Engineer: The site on FliJ, a flagellar protein from Ralstonia pickettii, has a lone tryptophan amid helices and a short loop. We start from a 64-residue minibinder with two helices.

Target: MDELLRALASLQRSVVETETGLERLRAQYKDQSRAAADAAKMRLDVNAYRQGLRWLTALQAVMQEENAKLQALLEERVEVQAAYVTQQQKLDAMDQHRDDCIADYALEQSRRASAQADQDWIMRQGQPMLGADV

Starting binder: MSISEKEMEELEKELKKLDEKHSSQLKELKNNAHKMSDDELEKLVEEGIKTYKEILEVAKKMKS

Predicted complex (target, then binder):
């Protein structure tokens, strides 16, 4: 149980870190896109413009890799969450079975106590019969 | 007022220096991004964008 909770906590931290990093990269991509667009509007040197496009292409590739990492983490989190729910359901079923066994034992003891009381009553009824023979 | 030959040479030298710096930053991004922490990656990208904007400012001076 504790291993699953630790794994889930670790995965959640990784998901948050990756999501935050992607958000920052998206903002930087927009900033670079604006700089490159400005260079095109001003018709600056072709090499300066091409450098901007190369940077955007490299940044896009990095963002795609980070997104793939995020999707893999999300899939793993789903699996760990399912395993945790399954283990909890198993523990709940074991607890219910134990509670049922305790209730059955208590009922059986009550039935035996009632049967003993009835038997004791019958034995007392039998004693008056001996006096009738004479 | 026109840019002197000496001023143009100084701008060309500065542009070359910035182009080399930006190319090095791009190479680092392509080769090492997967090994970087989120903070290191954010800093490298920020520095690269800043260098690119400096290139644009030099290019503006050379065009005018």
């Amino acid at each position: 149980m504790d291993e699953l909770l630790r794994a889930l906590a670790s995965l959640q931290r990784s998901v948050v870190e990756t999501e935050t990093g992607l958000e920052r990269l998206r903002a930087q991509y927009k900033d670079q896109s604006r700089a490159a667009a400005d260079a095109a509007k001003m018709r600056l040197d072709v090499n300066a413009y091409r450098q901007g496009l190369r940077w955007l292409t490299a940044l896009q590739a990095v963002m795609q890799e980070e997104n793939a990492k995020l999707q893999a983490l999300l899939e793993e989190r789903v699996e760990v969450q399912a395993a945790y729910v399954t283990q909890q359901q198993k523990l709940d079923a074991m607890d219910q079975h134990r509670d049922d066994c305790i209730a059955d034992y208590a009922l059986e003891q009550s039935r035996r106590a009632s049967a003993q009381a009835d038997q004791d009553w019958i034995m007392r009824q039998g004693q008056p019969m001996l006096g009738a023979d004479v | 007022m026109s840019i002197s030959e000496k001023e143009m040479e100084e701008l060309e030298k500065e542009l070359k220096k910035l182009d080399e710096k930006h190319s090095s930053q791009l190479k680092e991004l392509k080769n090492n991004a997967h090994k970087m922490s989120d903070d290191e990656l954010e800093k490298l990208v920020e520095e690269g964008i800043k260098t690119y904007k400096e290139i644009l400012e030099v290019a503006k001076k050379m065009k005018s």

Analyst: That is the target's Trp55. All structures and effects here are computed, and none is confirmed by experiment. Each candidate is compared with the parent, the best design so far.

Engineer: Does H22F, in the binder's first helix, leave binding intact?

Analyst: Yes, and predicted binding improves greatly. Phenylalanine rests against the target's Gln51 and Trp55, as histidine did, and its less polar ring probably suits the tryptophan better. The gain comes even though binder Glu42 loses a hydrogen bond to target Gln28. This becomes the parent.

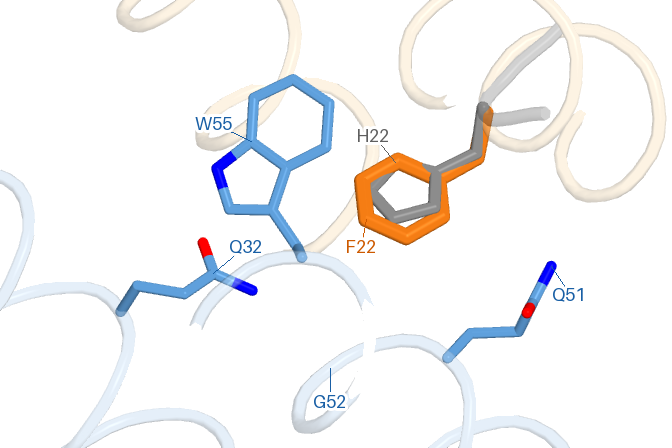
H22F with target Gln51 and Trp55, showing the old side chain in gray, the new in orange and the target's residues in blue. Here and below, any dashes link polar atoms that lie close in one sampled model; a bond that most other predictions lack is treated as absent in the text.

Engineer: Does the binder hold the target better with L41I+Y52D+A59G, in the second helix?

Analyst: No, it is predicted to bind worse, and in a different pose. Binder Tyr52 lay across target Gln32, Ala35, Ala36, Ala48 and Gly52; the aspartate instead forms salt bridges with Arg50 and Arg54. Position 41 moves from target Val62 to Ser33, Arg34 and Ala37, and position 59 leaves target Leu44. Losing the ring may matter, but these mutations cannot be separated.

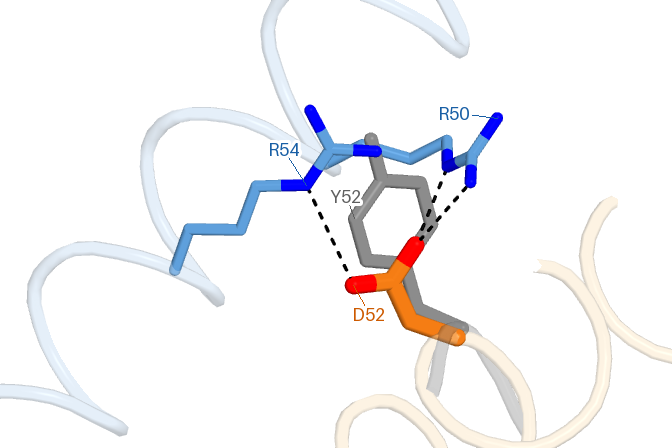
Y52D with target Arg50 and Arg54, the old binder overlaid on the new pose.

Engineer: True or false: L44G changes binding very little.

Analyst: False; predicted binding deteriorates sharply, and no reliable pose emerges. The binder's Leu44 only grazes target Trp55, so contacts explain little. Glycine may destabilize the second helix or remove support between the helices.

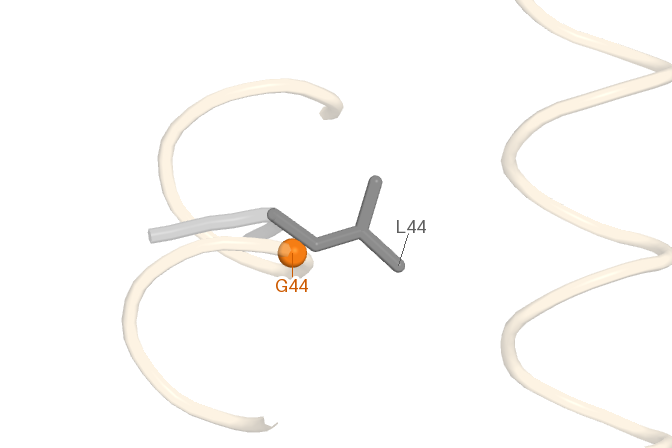
L44G, with no target residue near enough to draw.

Engineer: What is the expected effect of L29F?

Analyst: It is expected to diminish binding greatly. The first helix's Leu29 fits against target Trp55, Ala58 and Val62, whereas with phenylalanine the placement becomes uncertain. The ring is hydrophobic too, but probably the wrong size or shape.

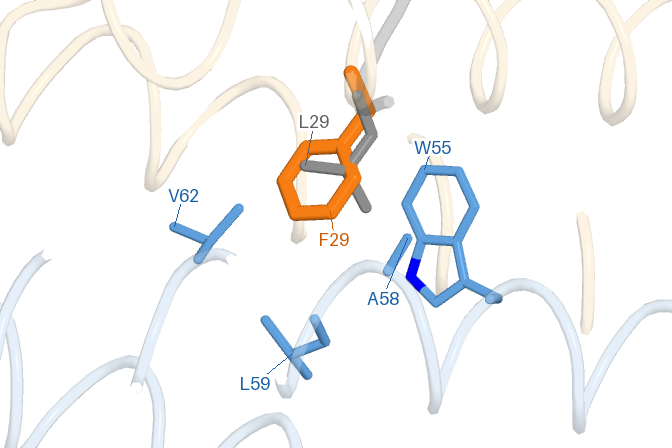
L29F with target Trp55, Ala58, Leu59 and Val62.

Engineer: Does A33L push affinity up or down?

Analyst: Down, by the prediction. Binder Ala33 just brushes target Val62. Leucine reaches Ala61, Val62 and Glu65, but binder Leu29 loses touch with target Ala58. The added bulk may disturb a better contact next door.

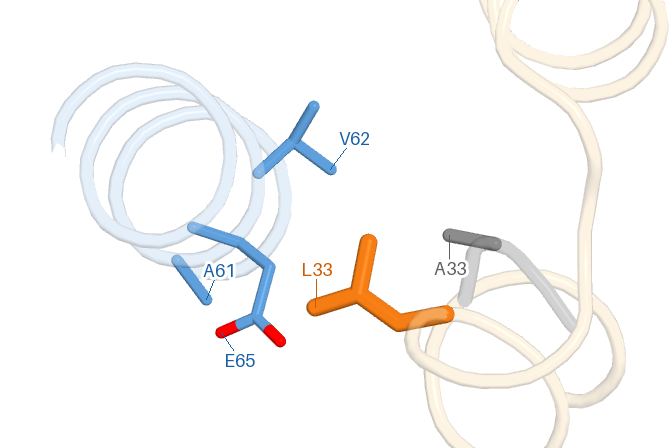
A33L with target Ala61, Val62 and Glu65.

Engineer: Does binding survive L56F?

Analyst: No, it is badly impaired in the prediction. Binder Leu56 sits on target Ala35 and Ala39. Phenylalanine leaves Ala35 and spreads over the target's Asp38, Ala39, Met42 and Leu44. Meanwhile binder Tyr52 loses its hydrogen bond to the target's Ala48 backbone, and binder Lys60 comes off target Leu44. The ring seems to displace its neighbours.

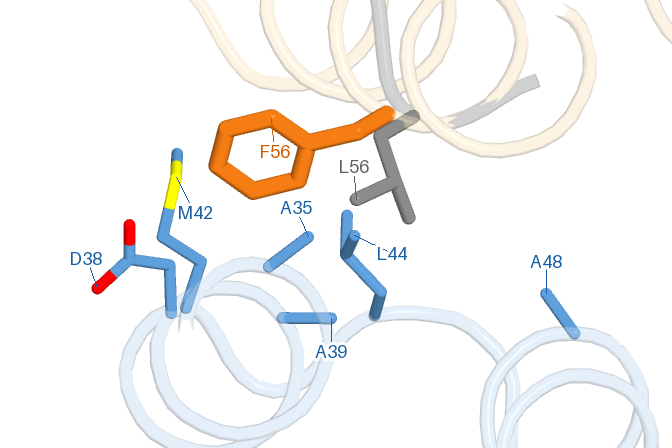
L56F with target Ala35, Asp38, Ala39, Met42 and Leu44.

Engineer: Is binding any better with F22W?

Analyst: No, it is predicted to be far worse. The parent's Phe22 lies against target Gln51 and Trp55, but tryptophan yields no dependable pose. Its double ring may be more than this space can hold.

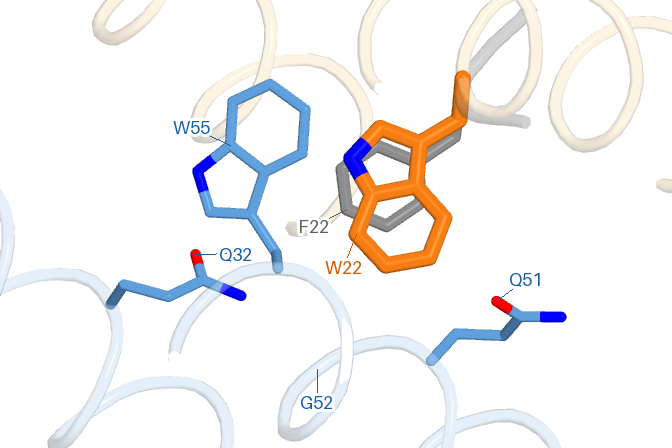
F22W with target Gln32, Gln51, Gly52 and Trp55.

Engineer: True or false: K63I makes little difference.

Analyst: False; modelled binding falls steeply, with no trustworthy pose. Lys63, near the binder's end, hydrogen-bonds to the backbone of target Met42, beside the loop. Isoleucine's side chain cannot donate that bond, which may account for the loss.

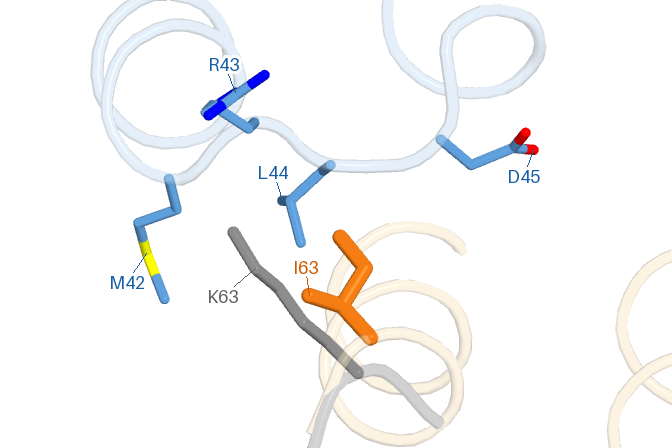
K63I with target Met42, Arg43, Leu44 and Asp45.

Engineer: What should we expect from F22Y?

Analyst: Much weaker predicted binding. Tyrosine keeps phenylalanine's contacts with target Gln51 and Trp55, and adds hydrogen bonds to Gln32 and the Gln51 backbone. The contacts alone do not explain the drop. Perhaps the hydroxyl crowds the site, or costs more to strip of water than those bonds repay.

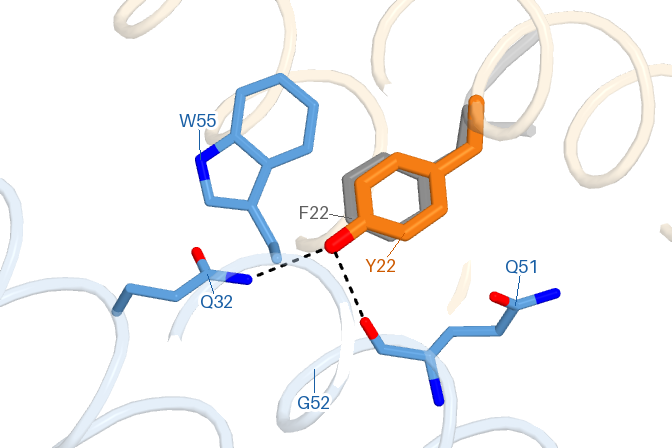
F22Y with target Gln32, Gln51, Gly52 and Trp55.

Engineer: Which way does L41F+K53P+A59E move affinity?

Analyst: Far down in the prediction, and the pose is unresolved. In the parent, Leu41 touches target Val62, Lys53 forms a salt bridge with target Asp31, and Ala59 meets target Leu44. Proline within a helix is a natural suspect, although added bulk at 41 or charge at 59 could also contribute.

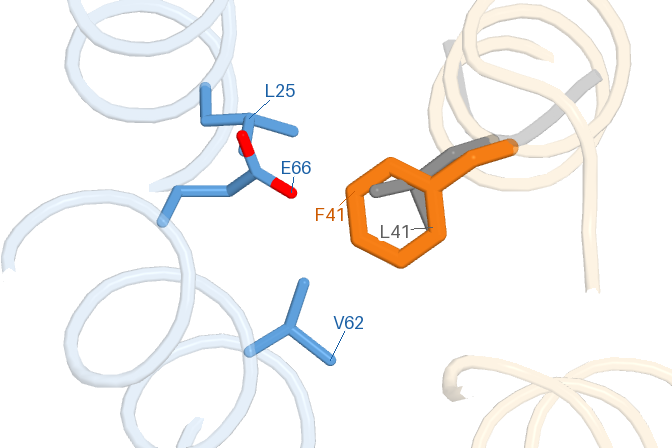
L41F with target Leu25, Val62 and Glu66, the variant overlaid on the earlier pose.

Engineer: Does L26F preserve binding?

Analyst: No, predicted binding suffers heavily. Binder Leu26 rests on target Arg54 and Trp55. Phenylalanine keeps both and reaches Ala58, but binder Ser23 loses its hydrogen bond to target Gln51. The ring may nudge the first helix out of position.

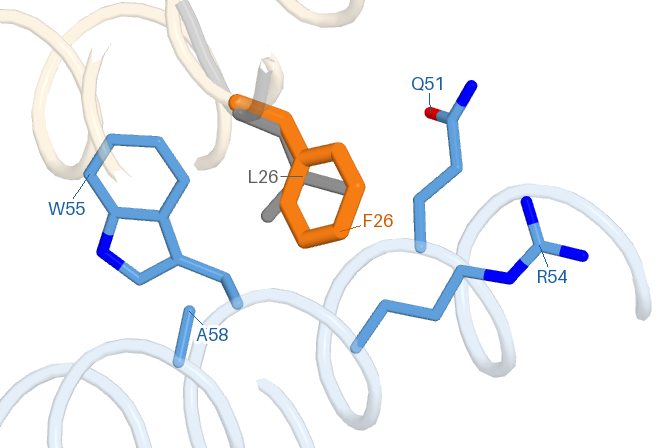
L26F with target Gln51, Arg54, Trp55 and Ala58.

Engineer: Does Q25W make for better binding?

Analyst: No, far worse, as modelled. Binder Gln25 lies alongside target Trp55, and with tryptophan in its place no convincing arrangement appears. Two tryptophans can stack, but there is probably too little room here.

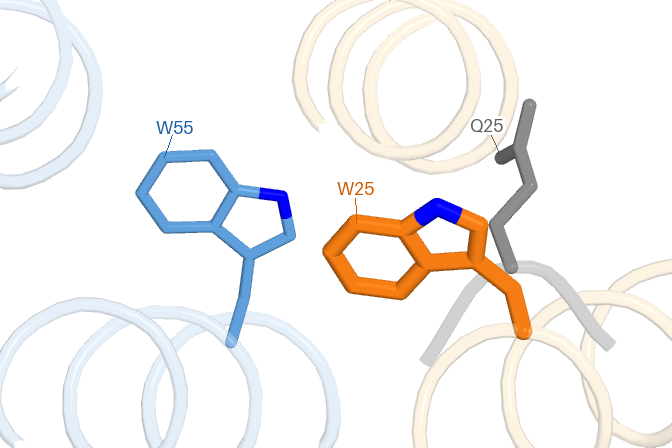
Q25W with target Trp55.

Engineer: True or false: L29E leaves binding much as it is.

Analyst: False; predicted binding deteriorates severely, and the pose becomes unreliable. Glutamate would put a charge where leucine meets the target's nonpolar Trp55, Ala58 and Val62. Together with L29F, this suggests the position needs both hydrophobicity and a leucine-like shape.

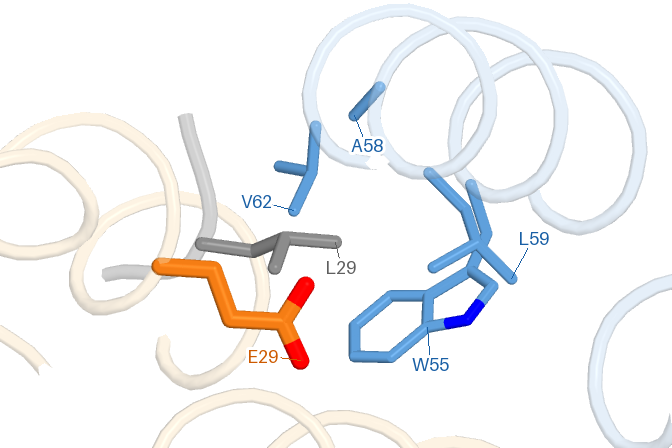
L29E with target Trp55, Ala58, Leu59 and Val62, the variant overlaid on the earlier pose.

Engineer: What is the likely effect of L44Q+G48F+K63R?

Analyst: It is expected to weaken binding greatly, leaving no settled pose. Binder Leu44 and Gly48 make only glancing contact with target Trp55, while Lys63 bonds to the target's Met42 backbone. A ring replacing glycine could clash, and glutamine could loosen hydrophobic packing, but no single mutation can be blamed.

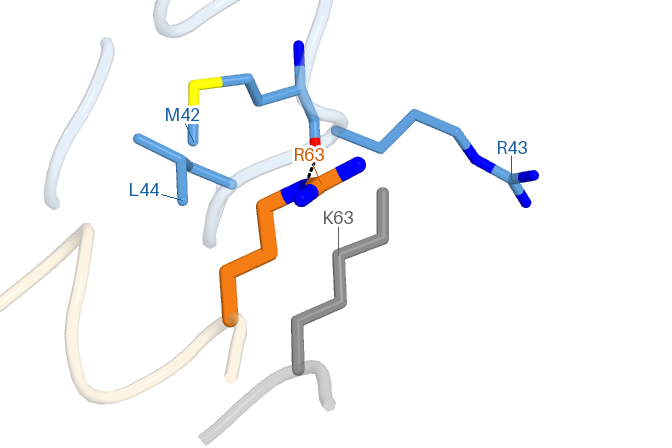
K63R with target Met42, Arg43 and Leu44.

Engineer: Does F22Y+Y52W+K63A raise or lower affinity?

Analyst: It lowers predicted affinity drastically, and no clear pose remains. F22Y is already costly alone. Tryptophan at 52 also lacks the hydroxyl that presumably bonds to the target's Ala48 backbone, and alanine at 63 cannot reach target Met42 as lysine does. Their separate effects are unknown.

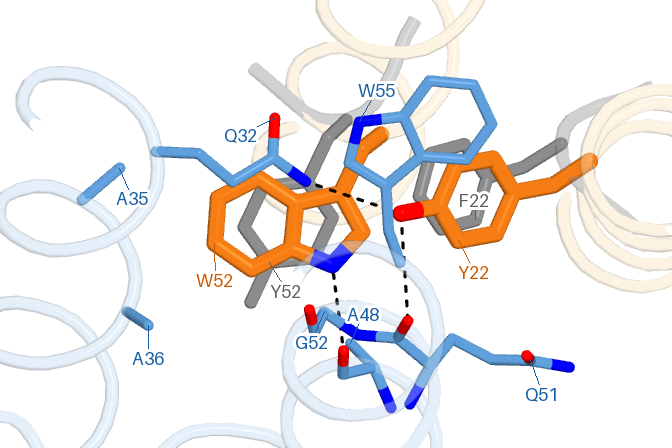
Y52W and F22Y with target Gln32, Ala35, Ala48, Gln51 and Trp55.

Engineer: Does K53R leave binding intact?

Analyst: Yes, essentially untouched in the prediction. Binder Lys53 forms a salt bridge with target Asp31, while arginine hydrogen-bonds to that residue's backbone. One polar contact apparently substitutes for another. The parent still carries only H22F.

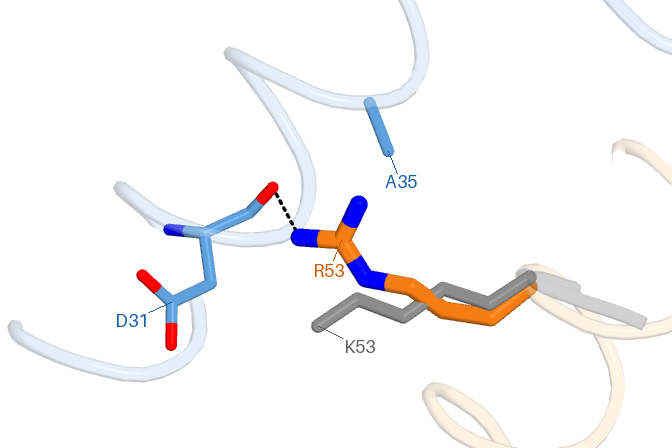
K53R with target Asp31 and Ala35.

Engineer: Does the binder do better with I49N?

Analyst: Yes, it is predicted to bind better. Ile49, in the second helix, leans on target Gln28 and Gln32. Asparagine stays against Gln32 and hydrogen-bonds to Trp55 and to Gln28's side chain and backbone. Its amide likely satisfies polar groups that isoleucine could only cover. The parent is now H22F+I49N.

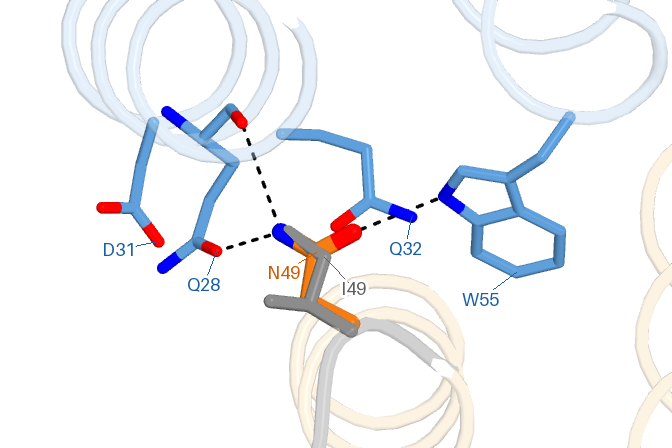
I49N with target Gln28, Asp31, Gln32 and Trp55.

Engineer: True or false: F22V hardly affects binding.

Analyst: False; computed binding drops sharply. Valine gives up phenylalanine's contact with target Trp55 and scarcely reaches Gln51. A new hydrogen bond from binder Asp19 to that glutamine does not compensate. Valine seems too short to fill the space.

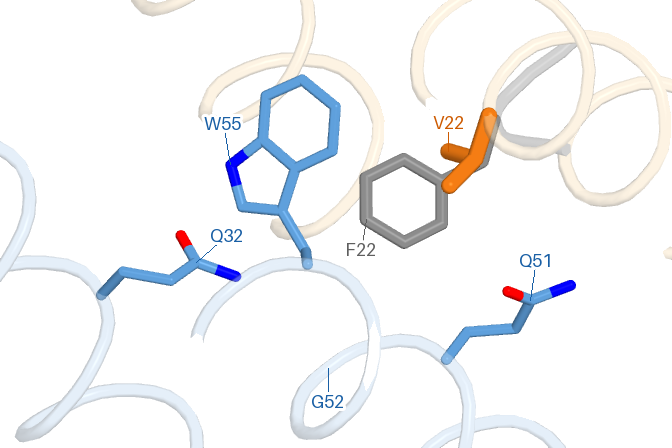
F22V with target Gln32, Gln51, Gly52 and Trp55.

Engineer: What do you expect of S23D+D38H+A59L?

Analyst: It is expected to enhance binding, and it is carried forward. The binder's Asp38 sat near the like charge of target Glu66; histidine hydrogen-bonds to that glutamate and touches Glu17 and Thr18. Position 59 shifts its contact from target Leu44 to Asp45, while position 23 loses serine's hydrogen bond to target Gln51. Relief of charge repulsion is a plausible cause, but none of these mutations is tested alone.

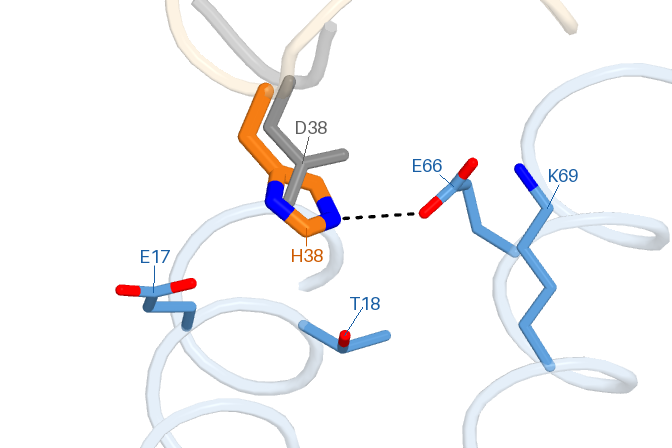
D38H with target Glu17, Thr18, Glu66 and Lys69.

Engineer: Which design comes out best overall?

Analyst: H22F+S23D+D38H+I49N+A59L. It is predicted to bind far better than the starting binder, with a confidently modelled interface.

Final binder: MSISEKEMEELEKELKKLDEKFDSQLKELKNNAHKMSHDELEKLVEEGNKTYKEILEVLKKMKS

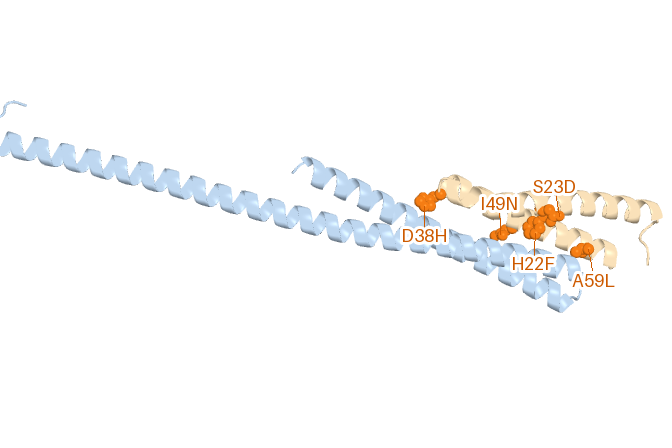
The final complex, with the target in pale blue, the binder in pale orange and the side chains that differ from the start as orange spheres.

Engineer: So what does this target want from a binder?

Analyst: The predictions favor closely fitted side chains around the target's Trp55. On the binder's first helix, that means phenylalanine at 22, leucines at 26 and 29, glutamine rather than tryptophan at 25, and a small residue at 33.

On the second helix, they favor Asn49 for hydrogen bonds to target Gln28 and Trp55, and Leu56 against target Ala35 and Ala39. Lys63 is preferred near the loop, and Leu44 is worth keeping despite its marginal contact. Position 53 accepts lysine or arginine beside target Asp31. Tyr52 over the target's small residues and His38 beside target Glu66 also belong to the best interface, though they are changed only alongside other mutations.

The predictions argue against extra bulk at 25, 26, 29, 33 and 56, a negative charge at 29, glycine at 44, and tyrosine, tryptophan or valine at 22. Additional contacts often accompany weaker predicted binding here, so judge a mutation by how well it fits and by what its neighbours lose.